Interviewer: How does a nanobody grip a site where greasy leucines and tyrosines lie among serines and acidic residues? The target is ytfP, a gamma-glutamylcyclotransferase family protein from Sporocytophaga.

Its sequence is: MYLCSVKIEKIFVYGTLRKGGTAYHLMSSCMLLEEGITVSGFKLYDAGEYPFAFYTADPMDIITGDMFEIKEDILISLDEYEGEEYRKKVLPGFDCYIYILNKNNAPFLPVVSGGDWLLYKK

The starting nanobody is: DVQLVESGGGLVQAGGSLGLSCAASGTSSNFFQWGWYRQAPGKQREMVATSYRTGSITYADSAKGRFTISRDNAKNTVYLQMNSLKPEDTAVYYCNYASKRSYGGFEDYWGQGTQVTVSS

Predicted starting complex, target first:
């Protein structure tokens, strides 16, 4: 008997890919597991049309996002899409990935007040 | 800038077939996904079939087994072959091309849309 399986991963998204975000249609092939969950230790910064998450380790810093299942081959395509500005990390305390700012220092950008991109851009 | 030129829509009887095409000009090899969405009156736009730069392909459940997406990289064109069409496939079909920004985020491009009407 021959079996073939596709590896399934999880990602946490906090910006334009969220349900209701400007790029949500790009997640059409992914299963939305939970929307509007909060995670601590991050700040969001406003890059204009999209945010960056920056890891602060401060439990008082919270961000809001959505969690998706994603097939590994789609995740590889998304990694290429996110480019050099982001790095993919395992979200502390969760079994999922997050894309965070690929820099060691906080960016010189406005902070997204409240840590919720969709509410902030309203 | 990417420009998308769609063709192939029309009126067809239930059980029939149509082929759609979407030719891109501009930058074409640096995309995340390139595929087809549709929107019926009073409904939200939904994915039908998409191809990823990596070669992966996905279909909506409603399209599986009936629709086939393919891509010709030399002609910079994506195709949707629709077989066994049903009245519920009636919609405006849109080509979507999502590409990488140099600073990050998304640039996506939409075709003008082409009407597919399936008579019972």
């Amino acid at each position: 008997m021959y079996l073939c399986s596709v590896k399934i991963e999880k990602i946490f998204v906090y910006g334009t890919l969220r349900k209701g975000g400007t790029a949500y249609h790009l997640m059409s092939s992914c299963m939305l597991l939970e929307e509007g969950i909060t995670v601590s230790g991050f700040k969001l910064y406003d890059a204009g049309e999209y945010p960056f998450a920056f890891y602060t380790a401060d439990p008082m810093d919270i961000i809001t996002g959505d969690m998706f299942e994603i097939k590994e081959d789609i995740l590889i395509s998304l990694d290429e899409y996110e480019g050099e500005e982001y790095r993919k990390k395992v979200l502390p305390g969760f079994d999922c990935y997050i894309y965070i700012l690929n820099k060691n220092n906080a960016p010189f950008l406005p902070v997204v007040s409240g840590g919720d991109w969709l509410l902030y851009k309203k | 800038d990417v420009q998308l030129v769609e063709s192939g829509g029309g009126l067809v009887q239930a059980g029939g077939s149509l082929g759609l095409s979407c030719a891109a000009s501009g930058t074409s090899s640096n995309f995340f996904q390139w595929g087809w969405y549709r929107q019926a009156p009073g409904k939200q736009r939904e994915m039908v079939a998409t191809s990823y730069r990596t070669g992966s392909i996905t279909y909506a459940d409603s399209a599986k087994g009936r629709f086939t997406i393919s891509r010709d990289n030399a002609k910079n064109t994506v195709y949707l072959q629709m077989n066994s069409l049903k009245p519920e496939d009636t919609a405006v079909y849109y080509c979507n091309y999502a590409s990488k920004r140099s600073y990050g985020g998304f640039e996506d491009y939409w075709g003008q849309g082409t009407q597919v009407t399936v008579s019972s």

Designer: It must cover nonpolar surface while keeping polar groups paired or exposed to water. Initially, binder F32 in CDR1 and F106 in CDR3 flank target L26, CDR2 meets the helix around target S77, and framework Y37 and W110 touch target H25. Numbering is sequential along each chain. Every structure, gain and loss here is a computational estimate, not a measurement.

Interviewer: What does N30R/Y52F do?

Designer: Predicted binding is improved, making this the incumbent, our best design so far. N30 has no stable partner, whereas R30 lies against target Y81 and forms a salt bridge with target E84. F52 gives up a hydrogen bond to target S29 but touches it and I74. The charge pair may help, though neither mutation is tested alone.

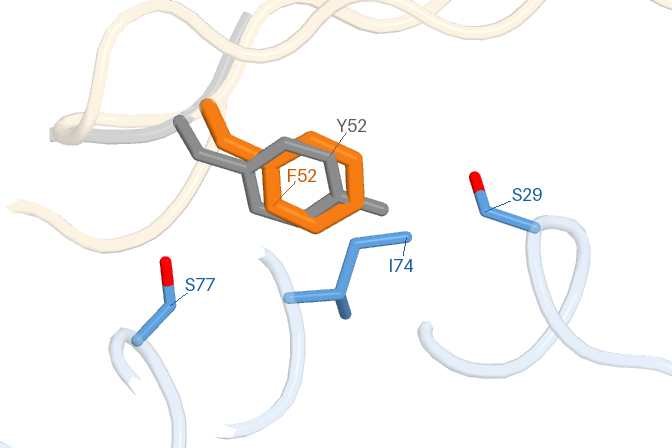
Y52F beside target S29, I74 and S77, with the old side chain gray, the new orange and the target blue. In every panel, a dashed line is a polar contact in that particular model; the text counts only contacts that most of the models share.

Interviewer: And adding T58E/A98S/Y103R/G104V?

Designer: That ranks far worse, with no reliable pose. In the incumbent, Y103 rests among target L17, Y86 and Y99, and the G104 backbone bonds to target T16. Charge and branching may disrupt that fit, but the other mutations could contribute.

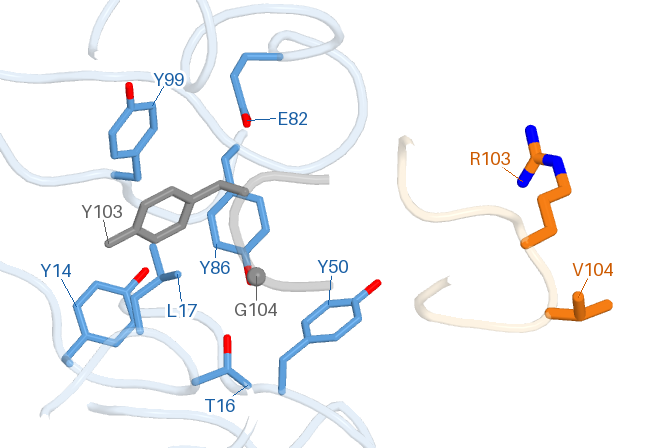
Y103R/G104V laid onto the earlier pose, near target T16, L17, Y86 and Y99.

Interviewer: What about S56A/K100M/R101I/Y103F?

Designer: The predicted effect is positive, and all four carry forward. F103 keeps the tyrosine's packing partners and adds target Y14 and L78. M100 trades lysine's hydrogen bonds for packing against target Y81 as well as L78. A56 still touches target D73 without bonding to it, and I101 only grazes target E85. Together they suggest that the patch beneath CDR3 prefers nonpolar side chains.

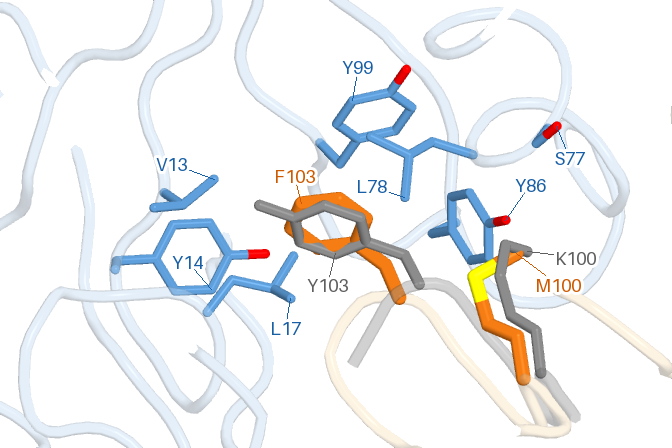
Y103F/K100M among target Y14, L17, L78, Y86 and Y99.

Interviewer: How does F32S/G105K fare?

Designer: Predicted binding is much weaker, and the binder's placement is uncertain. Serine probably cannot cover target L26, S77 and L78 as F32 does. G105 scarcely meets the target, but lysine could alter the loop's shape.

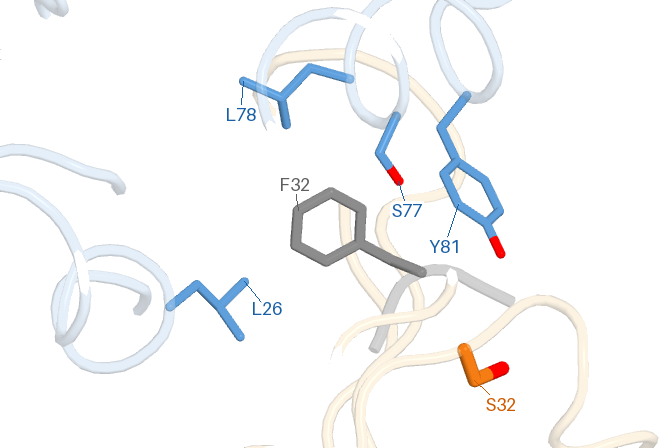
F32S beside target L26, S77, L78 and Y81.

Interviewer: And F31L/T54S?

Designer: It ranks better and becomes the incumbent. Position 31 makes no lasting contact either way. S54 keeps threonine's contacts with target I76 and S77, while gaining a hydrogen bond to the backbone of target D73 and another from its own backbone to S77. Losing the methyl may let CDR2 settle closer to the helix.

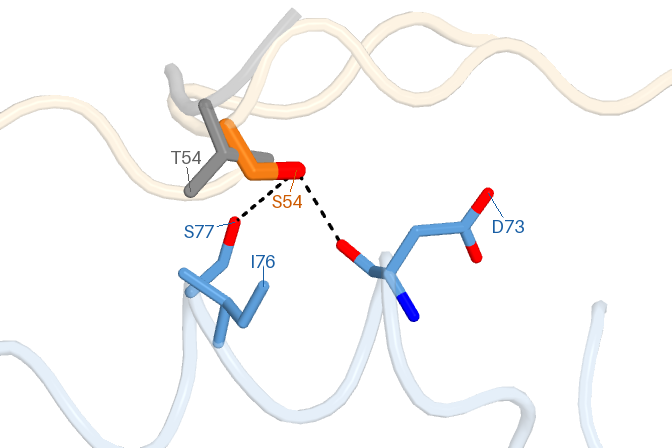
T54S against target D73, I76 and S77.

Interviewer: What happens with R30I/S54D/F103D/G104I?

Designer: The predicted effect is strongly negative. I30 loses arginine's salt bridges to target E80 and E84, and D54 brings a like charge near E80. D103 leaves target Y14 and L17, which I104 now touches. Adding negative charge on this acidic, partly greasy surface is a plausible cost.

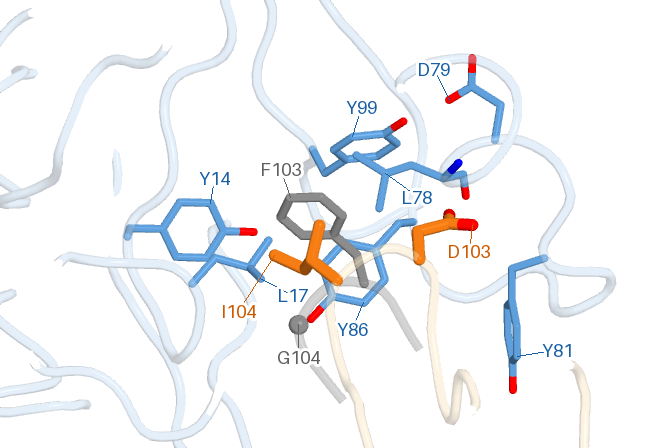
F103D/G104I among target Y14, L17, Y81, Y86 and Y99.

Interviewer: And F52V/S54K, both in CDR2?

Designer: It ranks far worse and yields no dependable pose. Valine may fall short of target I74 and S77, which F52 reaches, while lysine may be too long for serine's close hydrogen bonding.

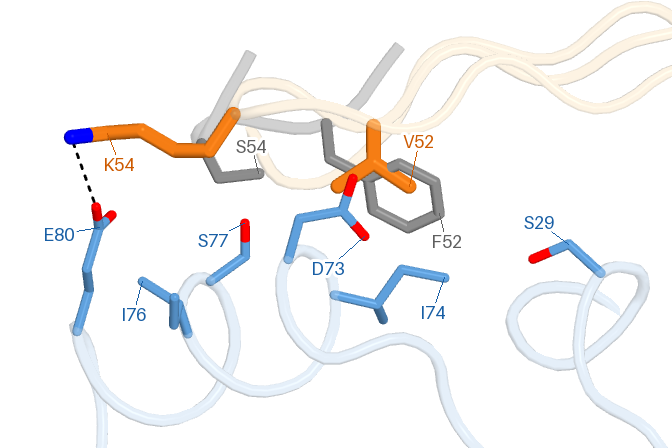
F52V/S54K near target D73, I74, I76 and S77.

Interviewer: What does D108E do in CDR3?

Designer: Predicted binding is stronger, so E108 is kept. It preserves the hydrogen bond to target H25 and now also rests against H25 and L26, presumably because the extra methylene adds reach. Elsewhere, binder R30 and Q33 gain hydrogen bonds to target Y81 and L26, respectively.

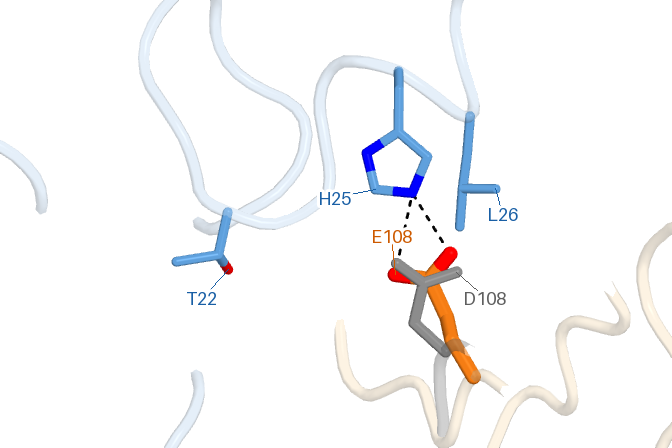
D108E beside target T22, H25 and L26.

Interviewer: How about F32Y/A56K?

Designer: Predicted binding is reduced. Y32 retains target S77 and L78 but loses L26, and K56 touches target D73 without forming a salt bridge. The hydroxyl may sit poorly among leucines, though the lysine could share responsibility.

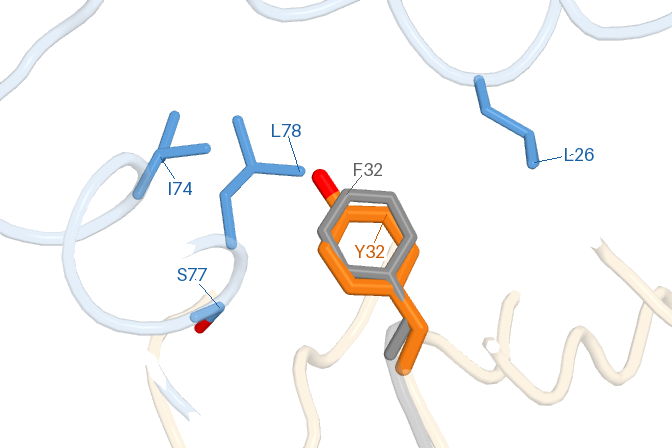
F32Y among target L26, I74, S77 and L78.

Interviewer: And R30Y/F106Y?

Designer: Predicted binding is sharply reduced, with no trustworthy pose to inspect. Tyrosine cannot reproduce the R30 salt bridge to target E84, and a hydroxyl at 106 may crowd target L17, A23 and L26.

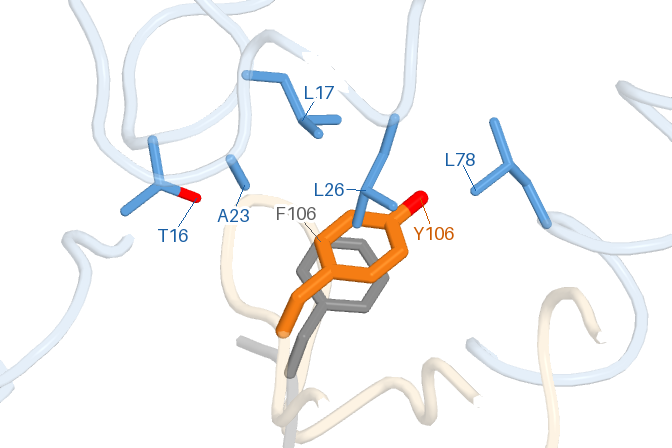
F106Y near target L17, A23 and L26.

Interviewer: What about F106P?

Designer: It ranks worse. Proline still touches target L17 and L26 but misses A23, and binder F32 and Q33 lose contacts with L26. Its smaller ring and constrained backbone may both disturb the fit.

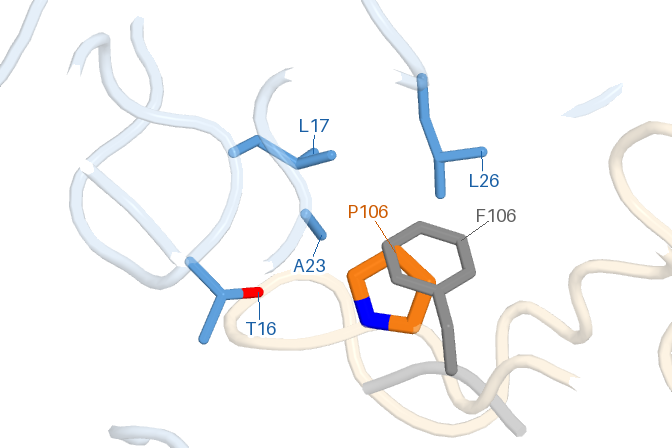
F106P beside target T16, L17, A23 and L26.

Interviewer: What comes of S29I/F32M/S54G/G105N?

Designer: A large negative predicted effect, and no convincing pose. The design removes the aromatic ring lying on target L26 and L78 and the hydroxyl bonding to target D73 and S77. Either loss could matter, as could the other loop changes.

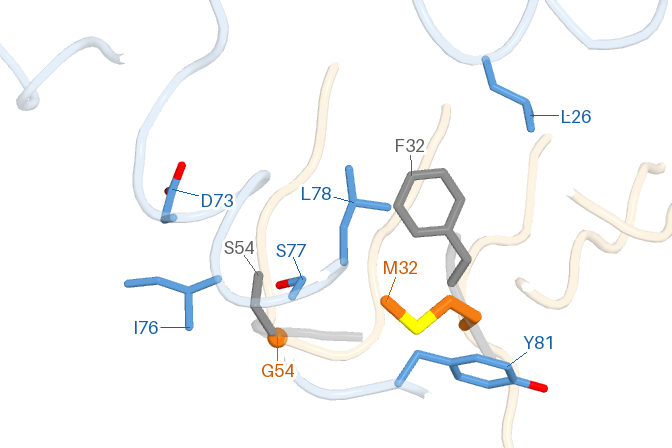
F32M/S54G near target L26, D73, S77 and L78.

Interviewer: And F32K/A56D?

Designer: This ranks far worse, and the binder cannot be placed reliably. On the incumbent's geometry, K32 would put a charge between target leucines, and D56 would face the like charge of target D73.

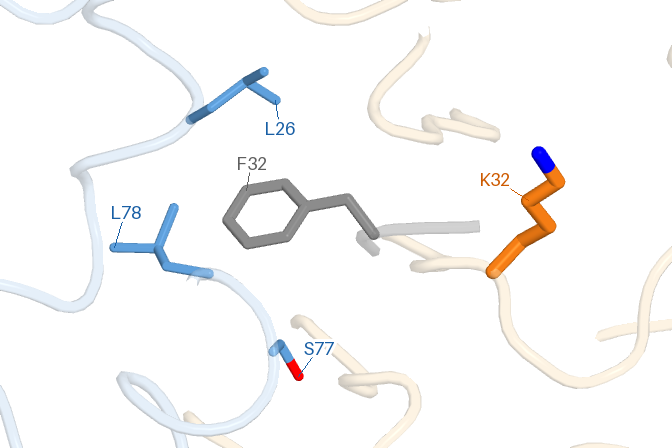
F32K laid onto the earlier pose, beside target L26, S77 and L78.

Interviewer: How does L31M/S102Y compare?

Designer: Predicted binding is weaker. S102 touches only target Y50, whereas tyrosine also reaches target F52, E85, Y86 and L101. M31 keeps a backbone hydrogen bond to target Y81 that L31 now makes in the incumbent. However, binder F32 loses target L26, so the new contacts may come at the expense of the existing fit.

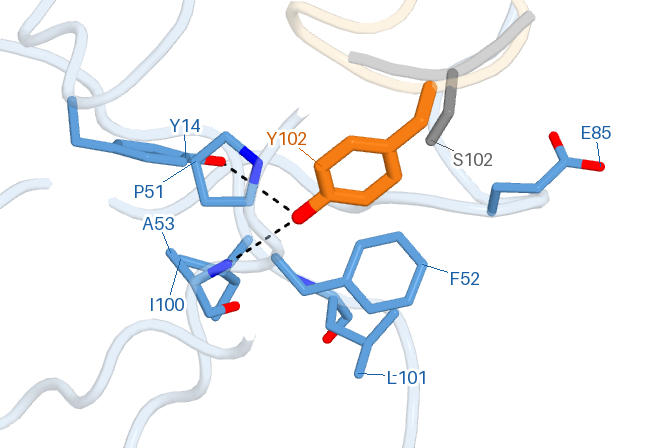
S102Y near target F52, E85 and L101.

Interviewer: What does F52W do?

Designer: The predicted effect is negative. Phenylalanine spans target S29, I74 and S77, while tryptophan keeps only I74. The larger ring apparently cannot lie the same way.

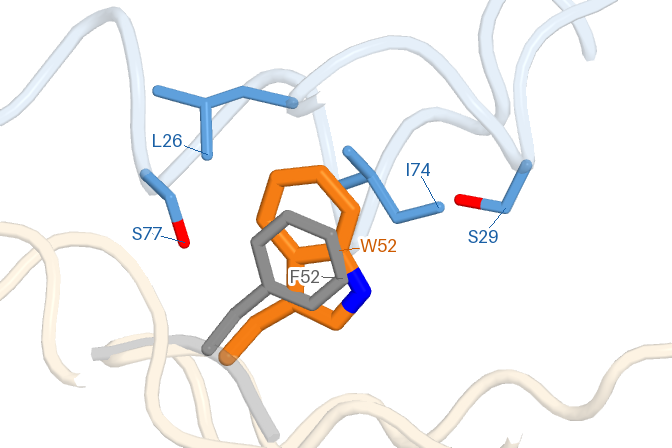
F52W among target L26, S29, I74 and S77.

Interviewer: And L31I in CDR1?

Designer: Predicted binding is much weaker. The backbone hydrogen bond to target Y81 disappears, and neighbouring binder F32 loses target L26. Isoleucine branches closer to the backbone than leucine, which may reshape the loop.

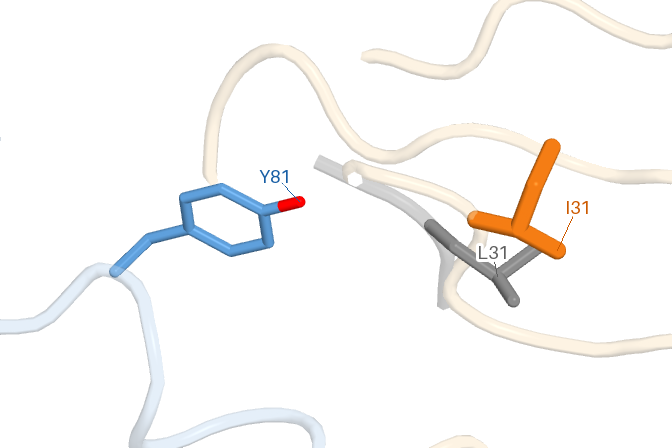
L31I beside target Y81.

Interviewer: What about S29I/G105P?

Designer: It ranks far worse, without a credible pose. Binder S29 bonds through its backbone to target Y81, and G105 merely brushes target Y50, so contacts explain little. Both replacements could restrict shapes the loops need.

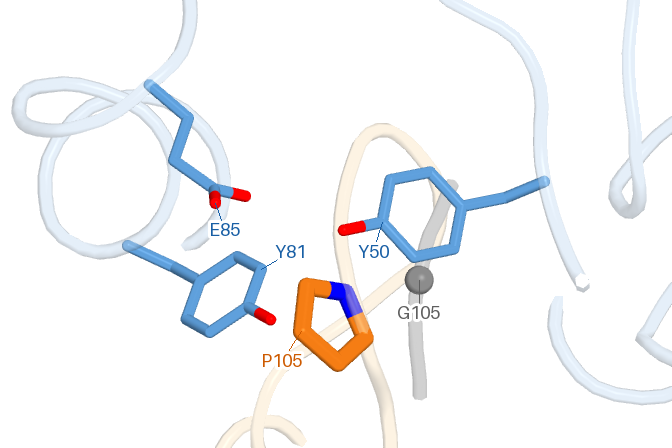
G105P near target Y50, Y81 and E85.

Interviewer: Which design stands best overall?

Designer: The incumbent carrying N30R/F31L/Y52F/T54S/S56A/K100M/R101I/Y103F/D108E. It ranks far better than the start, with a confidently predicted interface.

Its sequence is: DVQLVESGGGLVQAGGSLGLSCAASGTSSRLFQWGWYRQAPGKQREMVATSFRSGAITYADSAKGRFTISRDNAKNTVYLQMNSLKPEDTAVYYCNYASMISFGGFEEYWGQGTQVTVSS

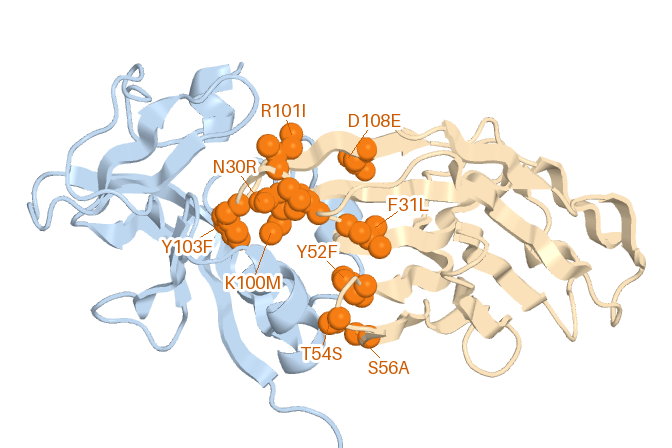
The final complex, with the target pale blue, the binder pale orange and the changed side chains as orange spheres.

Interviewer: So what does this target want from a binder?

Designer: The predictions favor phenylalanines at binder positions 32, 52, 103 and 106, covering the target's nonpolar patches alongside M100. Around them, they favor R30 paired with target E84, a small hydrogen-bonding serine at 54, and E108 reaching target H25. Leucine suits position 31, and the glycines at 104 and 105 seem worth keeping, though they change only alongside other mutations.

They argue against putting charges on the greasy patches, acids near target D73 or E80, tryptophan at 52, proline at 106 and isoleucine at 31. Extra contacts appear to be a poor trade when they pull binder F32 away from target L26.